# Fitting a minibinder to ribosome-binding factor A

Let us begin with the surface that the binder covered. On our target, ribosome-binding factor A from Phycisphaerae, it ran from a helical region with charged and polar side chains, across a strand and neighbouring loops bearing methionines, to another helix. It offered both hydrophobic patches for packing and backbone groups for hydrogen bonds.

The target sequence was: MSSHRVERVASVVRMVVSDAIANRLSDPRISHMSSVTRVEVSGDLRYATVLVSVMGSDTEGRRTLAGLQHARGYVQSLLAKRLTLRQCPLLRFQLDESIKRGSETVRLIEQTMAHDRPEATPAGEATAGEPAREPERNSGAGA

The starting design, a minibinder of 80 residues, was: MSELEKLKKEFEKRIKKAEKFLEEKKDKFEEKGFGKEREELLKFLKLLRRNFFEYGPYDASRRDLEAVEEHLKKKEKVLN

Co-folded model of the target and the binder:
Amino acid sequence: MSSHRVERVASVVRMVVSDAIANRLSDPRISHMSSVTRVEVSGDLRYATVLVSVMGSDTEGRRTLAGLQHARGYVQSLLAKRLTLRQCPLLRFQLDESIKRGSETVRLIEQTMAHDRPEATPAGEATAGEPAREPERNSGAGA
Amino acid sequence: MSELEKLKKEFEKRIKKAEKFLEEKKDKFEEKGFGKEREELLKFLKLLRRNFFEYGPYDASRRDLEAVEEHLKKKEKVLN
Repeated sequence: MSSHRVERVASVVRMVVSDAIANRLSDPRISHMSSVTRVEVSGDLRYATVLVSVMGSDTEGRRTLAGLQHARGYVQSLLAKRLTLRQCPLLRFQLDESIKRGSETVRLIEQTMAHDRPEATPAGEATAGEPAREPERNSGAGA
Repeated sequence: MSELEKLKKEFEKRIKKAEKFLEEKKDKFEEKGFGKEREELLKFLKLLRRNFFEYGPYDASRRDLEAVEEHLKKKEKVLN
């Protein structure tokens, strides 16, 4: 598995998704102040996770994510046109909350002073065991 | 000279103008309870700058910047 190939695919995914958000998707749930922060492509090239930053409330972020999820098949087709069929990863969308949460160091310091707890989940509300992540995967089976 | 160089200069000028507004109005944003929003907008502008200079199509980054500019125009009225 070449990291060079992974980076090339990530670059194409980033371009295709950014163009789609700006110019091709008309879903009113998708915020005008949203932008791709980063793309993570699995080493086997099967999955591409697109992290999107959204200005505004958590509700605006969730609405934007819902709009992107609804448009996934269309964006997937745009991506397939830019990549070979053998190397077209399946798109996944997630919110990047780093803009809203500020520095991880600042948040960790505040939590440590308040709780005297281990640092197991300094951004735990958004990271591990978040019900929205687990239900989304299991809900896909339930849909 | 080139159209691309002109677009880059225009984008940079507009980003700097938005950043300058956010820095100059820092006390007003904080007084009105918008301090967190100001910091988030500054981080978002940094993201837009990175996206513009790393990628095409440049229209995506320009649309995002236009949205920020419209937001700041409305915010200016609220700050006054």

Every structure and binding effect described here was predicted by computation rather than measured.

The binder met this surface with its second helix, its third helix and the loop between them. On the second helix, Glu40, Leu41, Lys43, Phe44 and Leu47 covered the target's strand around Ser35 and the nearby Met55 and Ile99, while Arg50 and Asn51 made hydrogen bonds to that strand. The binder's Tyr55 and Pro57 lay against the target's Arg14 and Met15, respectively. Its third helix ran past the target's Ala22, His32 and Met33.

A script chose the substitutions, all of them in the binder. Each mutant was made from the best design so far, the incumbent, and compared with it.

## 1. Ala60→Gly

We start in the third helix with Ala60→Gly, whose predicted effect was negative. Alanine had only brushed the target's Ser18 and Ala22, and glycine kept just the faint contact with Ser18. The binder also shifted, and its Pro57 came away from the target's Met15. Glycine makes a backbone more flexible, so it may have loosened this end of the helix and the adjoining loop. The starting design remained the incumbent.

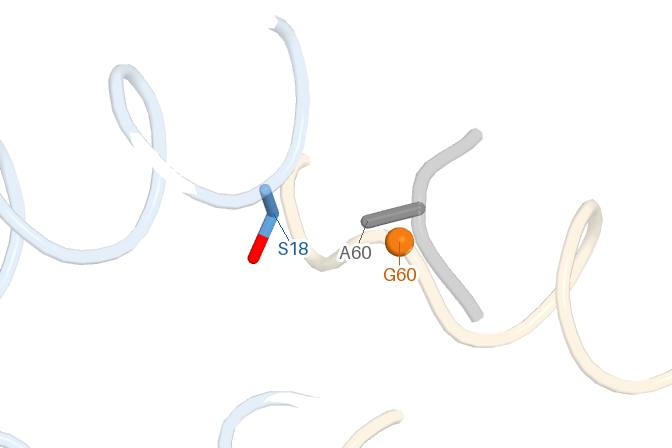
Ala60→Gly beside the target's Ser18, with the old binder laid onto the new pose, the old side chain in gray, the new one in orange and the target in blue. These views use one predicted model apiece and draw its polar contacts as dashes; the text goes by what most predictions agree on, which may be fewer bonds.

## 2. Ala67→Glu

With Ala67→Glu, further along that helix, predicted affinity fell sharply. The alanine had rested against His32 in a target loop, whereas the mutant could not be placed on the target with confidence. A spot that suited a methyl group plausibly had little room for a longer, charged side chain. Alanine stayed.

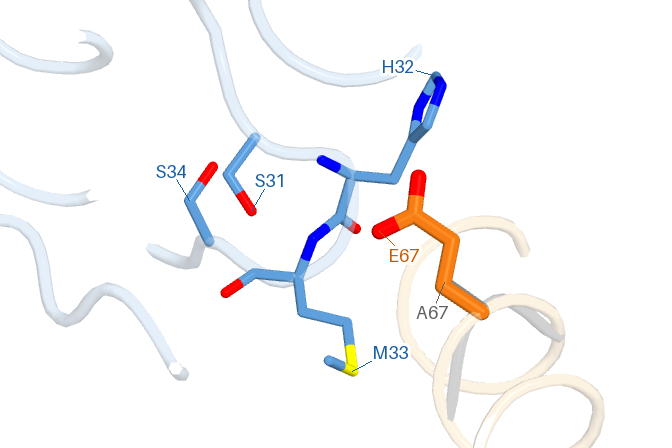
Ala67→Glu laid onto the earlier pose, near the target's Ser31, His32, Met33 and Ser34.

## 3. Phe44→Leu

The second-helix mutant Phe44→Leu was predicted to bind far more weakly and was discarded. Consider where the ring had been: against the target's Met33, Ser34, Ser35, Met55 and Ile99, spanning loops, strand and helix. With leucine, no reliable binding arrangement emerged. Leucine is hydrophobic too, which suggests that the size and flat shape of the ring mattered here.

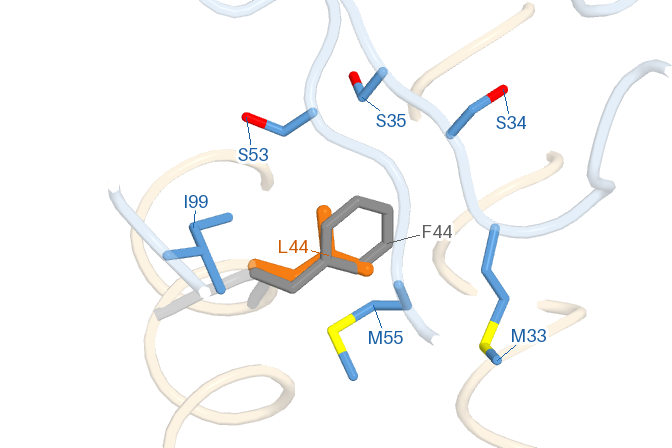
Phe44→Leu laid onto the earlier pose, among target residues including Met33, Ser35, Met55 and Ile99.

## 4. Phe44→Ile + Pro57→Ser

The pair Phe44→Ile + Pro57→Ser was far inferior by the score. Isoleucine removed the broadly packed ring, and serine replaced a loop proline that had lain against the target's Met15 and Asp19. The mutant's position on the target became uncertain. Losing the ring may have been enough, given the leucine result, but the serine's share could not be separated. Neither was kept.

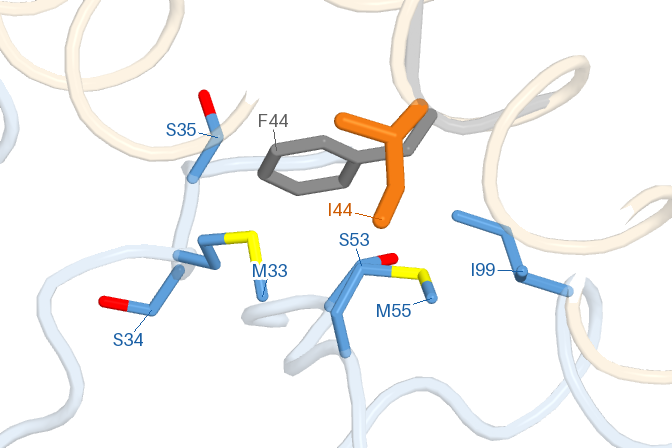
Phe44→Ile laid onto the earlier pose, with the target's Met33, Ser35, Met55 and Ile99 around it.

## 5. Arg63→Lys

Predicted affinity rose with Arg63→Lys, in the third helix. Arginine had packed against the target's Ala22 and hydrogen-bonded to His32 and to the backbone of Ile21 and Ala22. Lysine lay against the target's Ala22 and Asn23 and made a hydrogen bond to Asn23. The charge was the same, so the slimmer side chain may simply have fitted the end of this target helix better. This mutant became the incumbent.

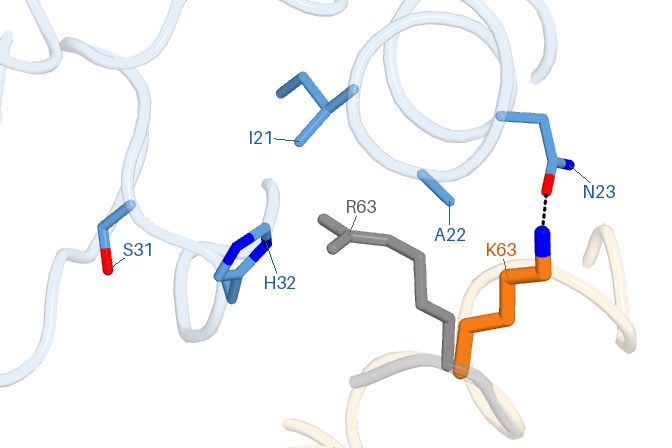
Arg63→Lys with the target's Ile21, Ala22, Asn23, Ser31 and His32.

## 6. Phe44→Ile + Leu47→Phe

Next came Phe44→Ile + Leu47→Phe, and the predicted effect was strongly negative. In the incumbent, Phe44 covered the target's Met33 to Ser35 and Met55, while Leu47 met the target's Thr37. The pair effectively moved the aromatic ring one helical turn along, and no convincing complex resulted. A ring at position 47 apparently could not stand in for one at 44. The incumbent held.

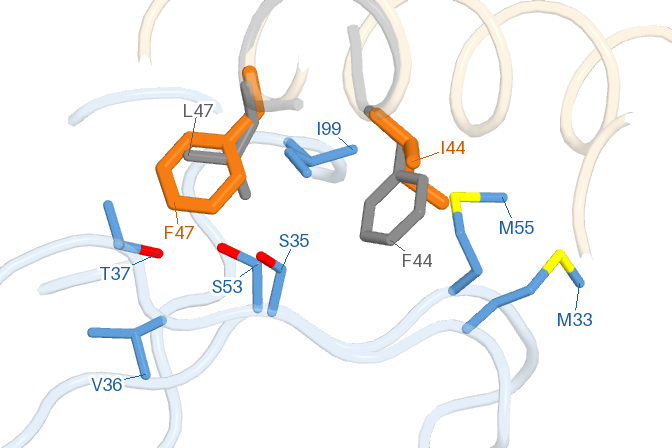
Phe44→Ile + Leu47→Phe laid onto the earlier pose, facing the target's Met33, Ser35, Thr37 and Met55.

## 7. Glu40→Val + Ala60→Ser

Glu40→Val + Ala60→Ser was predicted to bind much more weakly, and both substitutions were dropped. Glu40, in the second helix, had stretched along the target's Met55, Ile99 and Lys100, and Ala60 had sat against the target's Ser18. The mutant had no dependable placement. Valine has less reach than glutamate, and serine is more polar than alanine, so either could have contributed.

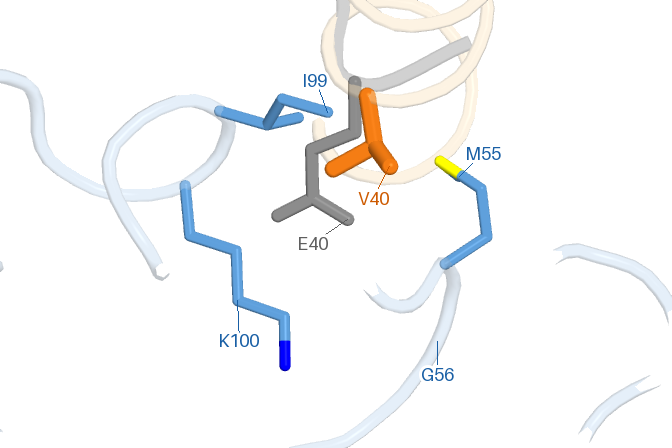
Glu40→Val laid onto the earlier pose, near the target's Met55, Gly56, Ile99 and Lys100.

## 8. Ala60→Val

Ala60→Val, on its own, proved far inferior by the score. Valine packed against the target's Ser18 just as alanine had, so the contacts did not explain the loss. One possibility is that valine, which branches close to the backbone, sat less comfortably in the helix than alanine did. The incumbent was unchanged.

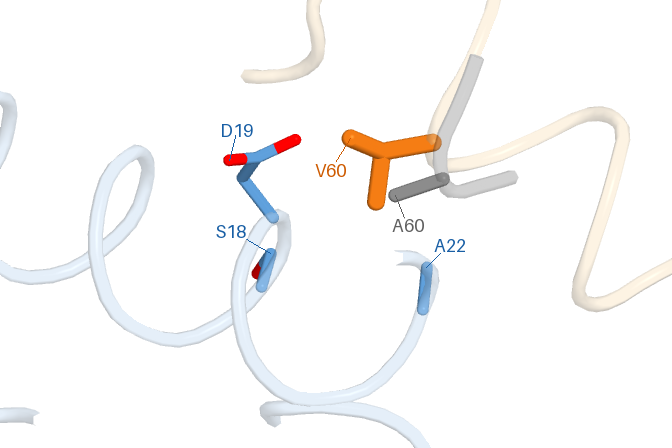
Ala60→Val beside the target's Ser18, Asp19 and Ala22.

## 9. Arg50→Asn

For Arg50→Asn, in the second helix, predicted affinity fell steeply. Although Arg50 had bonded to the target's backbone in the starting design, it had no consistent target contact in the incumbent. Even so, replacing it left the binding arrangement unresolved. The contacts offered no reason, though asparagine's poorer tendency to form helices may have played a part. Arginine was retained.

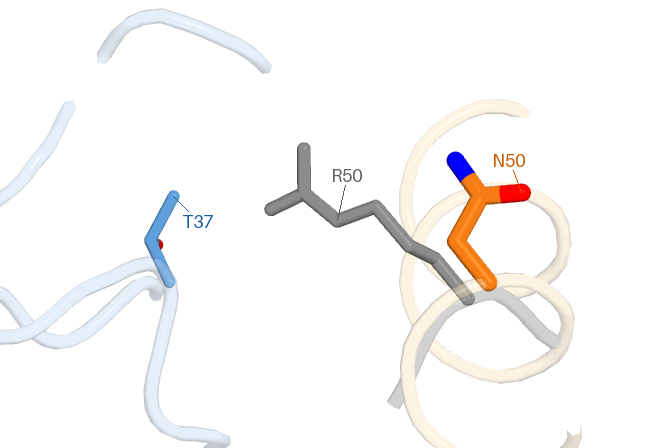
Arg50→Asn laid onto the earlier pose, with the target's Thr37.

## 10. Glu40→Thr

The single substitution Glu40→Thr had a large negative predicted effect and was set aside. Where glutamate had packed along the target's Met55, Ile99 and Lys100, threonine gave no trustworthy complex to inspect. We tend to think of glutamate as just a charge, but its methylene groups also provide reach and packing surface. The shorter threonine may have been unable to supply those.

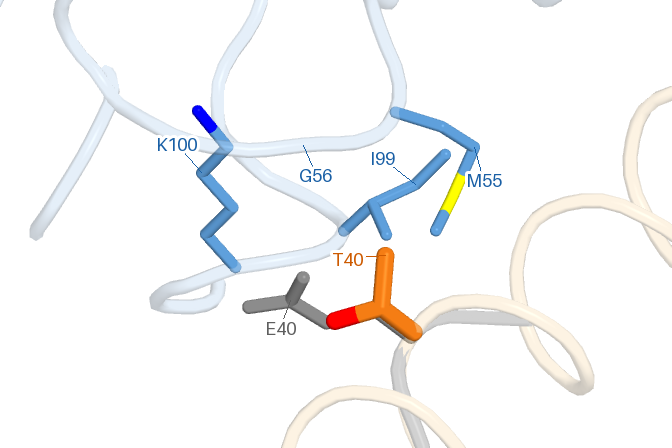
Glu40→Thr laid onto the earlier pose, beside the target's Met55, Gly56, Ile99 and Lys100.

## 11. Glu40→Asp + Phe44→Ile

Combining Glu40→Asp + Phe44→Ile gave a mutant predicted to bind far more weakly. The original residues, a turn apart, had both touched the target's Met55, and without them the binder found no well-defined position. Aspartate preserved the charge on a shorter side chain. However, every earlier mutant containing Ile44 had also fared very badly, so this one said little about aspartate itself. Neither went forward.

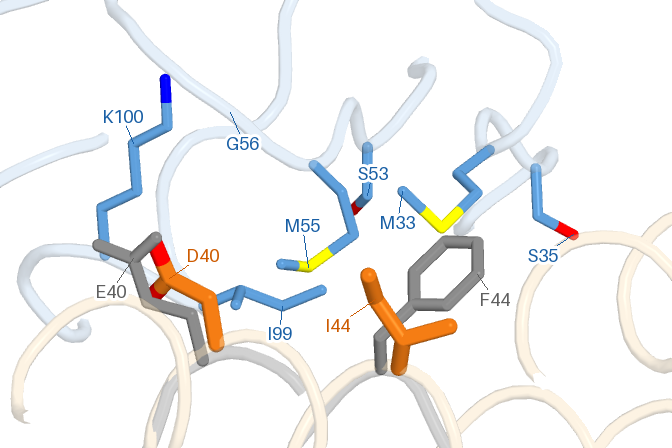
Glu40→Asp + Phe44→Ile laid onto the earlier pose, with the target's Met33, Met55, Ile99 and Lys100.

## 12. Pro57→Leu

In the connecting loop, Pro57→Leu had a positive predicted effect. The incumbent's proline had touched the target's Met15 and Ser18. Leucine kept both contacts and reached the target's Arg14 as well. A longer hydrophobic side chain probably covered more of this helix, where methionine and the carbon stem of arginine both offer nonpolar surface. Leu57 joined Lys63 in the new incumbent.

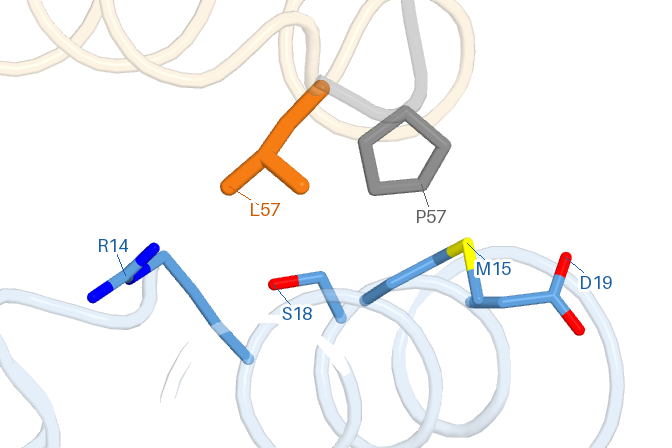
Pro57→Leu against the target's Arg14, Met15, Ser18 and Asp19.

## 13. Phe44→Met + Leu47→Ile

Predicted affinity fell a long way with Phe44→Met + Leu47→Ile. Phe44 had occupied the patch formed by the target's Met33 to Ser35, Met55 and Ile99, with Leu47 alongside on the target's Thr37. Both replacements were hydrophobic, yet the mutant could not be reliably positioned. Flexible methionine may have been a poor substitute for a rigid ring, although isoleucine could also have done harm. The incumbent stood.

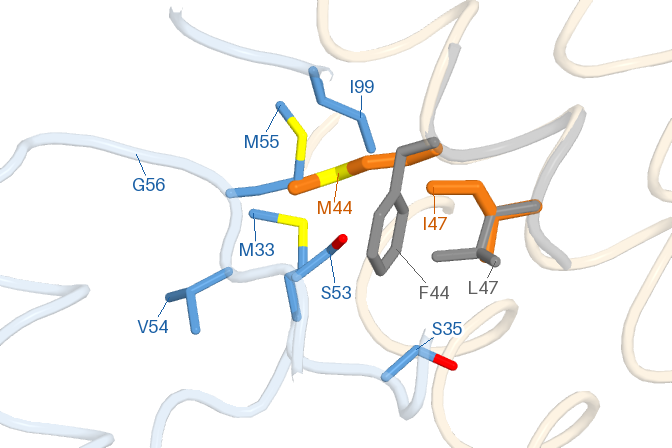
Phe44→Met + Leu47→Ile laid onto the earlier pose, near the target's Met33, Ser35, Met55 and Ile99.

## 14. Glu40→Pro + Lys63→Arg

By the score, Glu40→Pro + Lys63→Arg was inferior, and it was not adopted. Proline stayed against the target's Met55 but lost glutamate's contacts with Ile99 and Lys100. The restored arginine packed against the target's Ala22 and Asn23 and still bonded to Asn23, but lacked the hydrogen bond to the Ala22 backbone that lysine made in this incumbent. Both positions gave something up, so neither could take the blame alone.

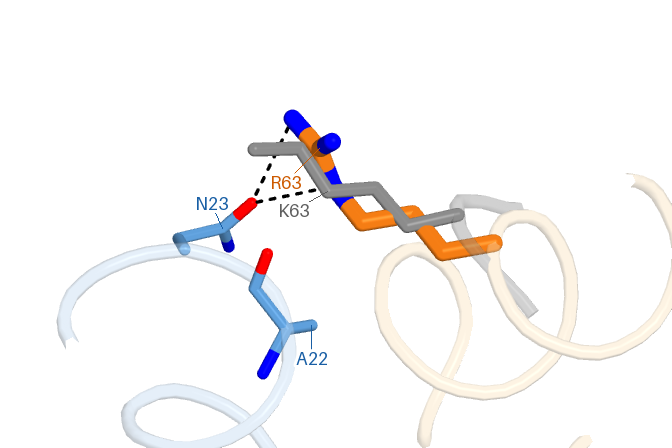
Lys63→Arg beside the target's Ala22 and Asn23.

## 15. Lys43→Leu + Asp64→Pro

The mutant Lys43→Leu + Asp64→Pro was predicted to bind more tightly. On the second helix, lysine had touched only the target's Ile99, whereas leucine lay along Ile99, Gly102 and Val106, a nonpolar stripe on the target helix. On the third helix, proline gave up aspartate's hydrogen bond to the target's Ser35 and merely grazed His32 and Ser34.

The added hydrophobic packing is a tempting explanation, but the binder also shifted on the target, and neither substitution was tried alone. Both entered the incumbent.

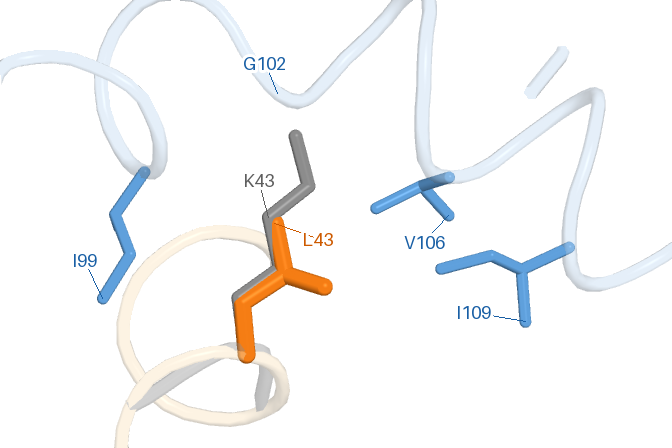
Lys43→Leu with the target's Ile99, Gly102, Val106 and Ile109, the old binder laid onto the new pose.

## 16. Glu40→Ile + Leu48→Lys

The predicted effect of Glu40→Ile + Leu48→Lys, both in the second helix, was heavily negative. Glu40 had rested on the target's Ile99 and Lys100, and Leu48 had only skimmed the target's Ser35. No credible arrangement was found for the mutant. Isoleucine may have shared threonine's difficulty at position 40, or a charge at 48 may have disturbed the binder's own packing. Both were discarded.

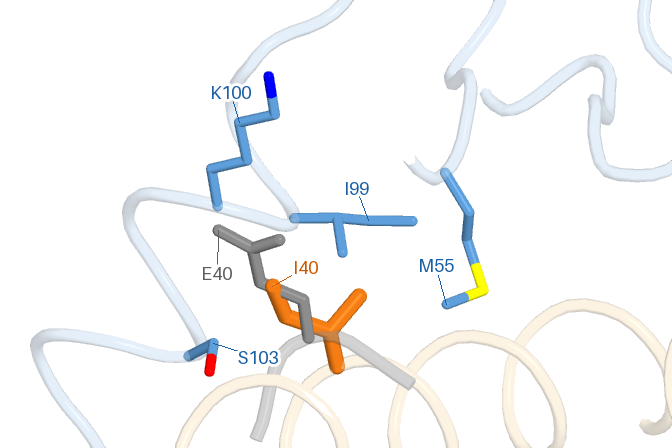
Glu40→Ile near the target's Met55, Ile99, Lys100 and Ser103.

## 17. Leu43→Phe + Tyr55→Ile

Leu43→Phe + Tyr55→Ile came out far inferior by the score. Phenylalanine kept contact with the target's Ile99 and Gly102 but exchanged Val106 for Ser98. Isoleucine, like tyrosine, lay against the target's Arg14.

Elsewhere, the binder's Leu47 and Leu57 came off the target's Thr37 and Ser18, respectively, and Lys63 lost its hydrogen bond to the target's Asn23. The binder's Asp59 bonded to Asn23 instead, but approached the like charge of the target's Asp19. A new salt bridge from Glu40 to the target's Lys100 apparently did not compensate. The incumbent remained.

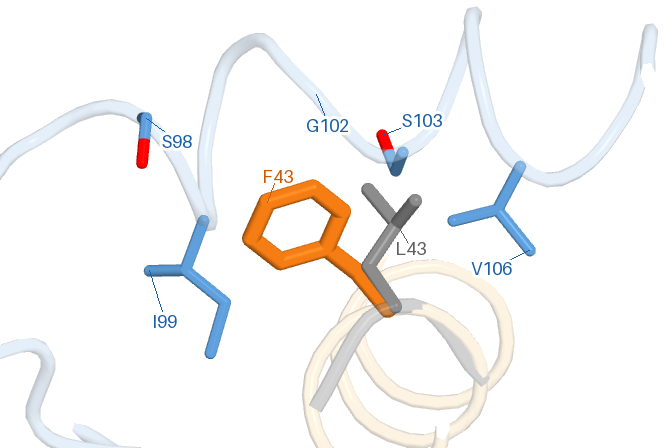
Leu43→Phe with the target's Ser98, Ile99, Gly102 and Val106, the old binder laid onto the new pose.

## 18. Tyr55→Leu

With Tyr55→Leu, at the end of the second helix, predicted affinity fell. Leucine still met the target's Arg14, but the binder moved and its Leu57 lost contact with the target's Ser18. An aromatic ring can lie flat against arginine's charged group, so tyrosine may have steadied this edge in a way that aliphatic side chains could not. Tyrosine stayed.

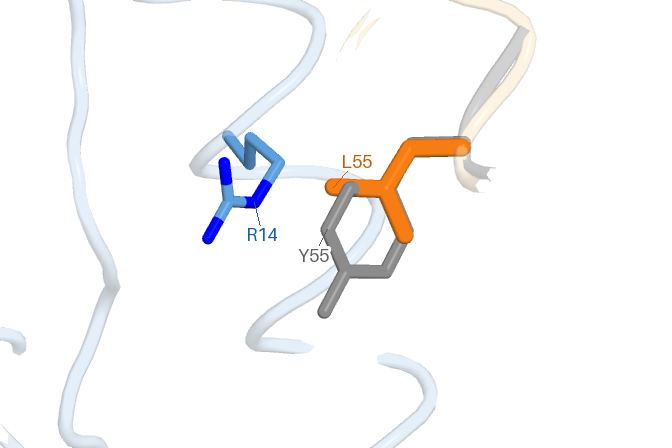
Tyr55→Leu beside the target's Arg14, the old binder laid onto the new pose.

## 19. Ala60→Tyr

Ala60→Tyr was predicted to bind more weakly and was not kept. Alanine had packed only against the target's Ser18, while tyrosine also reached Met15 and Asp19. Meanwhile, the binder's Leu57 came off Ser18, and its Lys63 lost the hydrogen bond to the target's Asn23. The ring seemed to gain contacts at its neighbours' expense. Size alone could not explain this position, since the smaller valine had suffered a larger loss against its own incumbent.

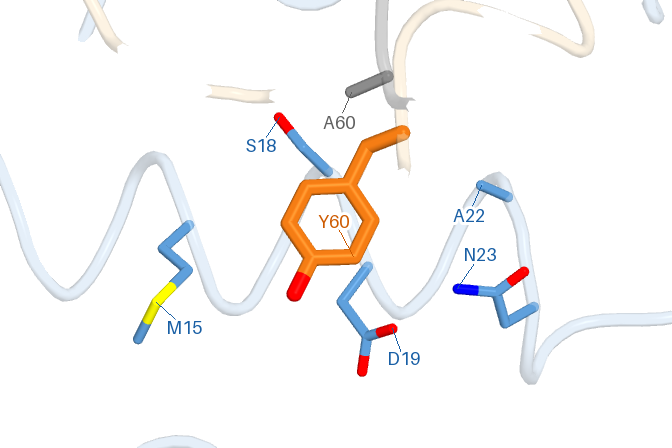
Ala60→Tyr among the target's Met15, Ser18, Asp19, Ala22 and Asn23.

## What this target wants from a binder

The best design overall was mutant 15, which carried Lys43→Leu + Pro57→Leu + Arg63→Lys + Asp64→Pro. It was far superior to the starting design by the score, and its interface was predicted with confidence.

Its sequence was: MSELEKLKKEFEKRIKKAEKFLEEKKDKFEEKGFGKEREELLLFLKLLRRNFFEYGLYDASRKPLEAVEEHLKKKEKVLN

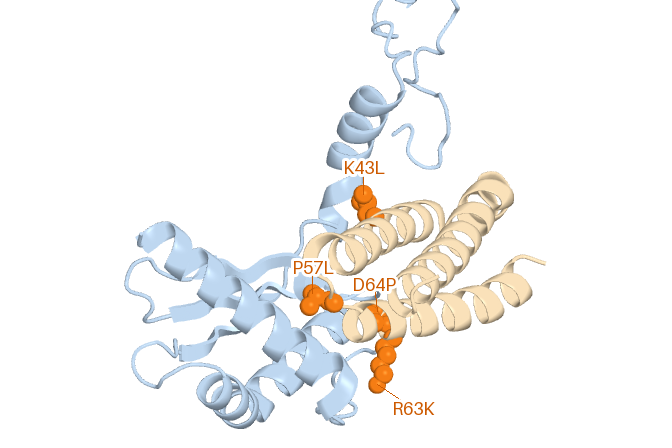
The whole final complex, with the target in pale blue, the binder in pale orange and the side chains that differ from the start as orange spheres.

So what should we take away? At the centre, the predictions favored phenylalanine at binder position 44, against the target's Met33 to Ser35, Met55 and Ile99. Around it, the best design placed Leu41 on the target's Met55, Leu47 on its Thr37, and Val68 and His71 on its Met33. The binder's Asn51 hydrogen-bonded to the target's Ser35 and the backbone of Val36. None of these supporting positions was varied alone.

On one flank, the predictions favored leucine at 43 along the target's nonpolar helical stripe, adopted together with proline at 64, and glutamate at 40 beside the target's Ile99 and Lys100. On the other, they favored tyrosine at 55 against the target's Arg14, leucine at 57 over its Arg14, Met15 and Ser18, and lysine at 63 bonding to its Ala22 backbone and Asn23. Small, helix-friendly alanine was preferred at binder positions 60 and 67.

The predictions argued against trading the rings at 44 and 55 for aliphatic chains, shortening the side chain at 40, putting glycine or bulkier residues at 60, and placing glutamate at 67. They also disfavored asparagine in place of the binder's Arg50, a reminder that a residue with no steady target contact may still matter.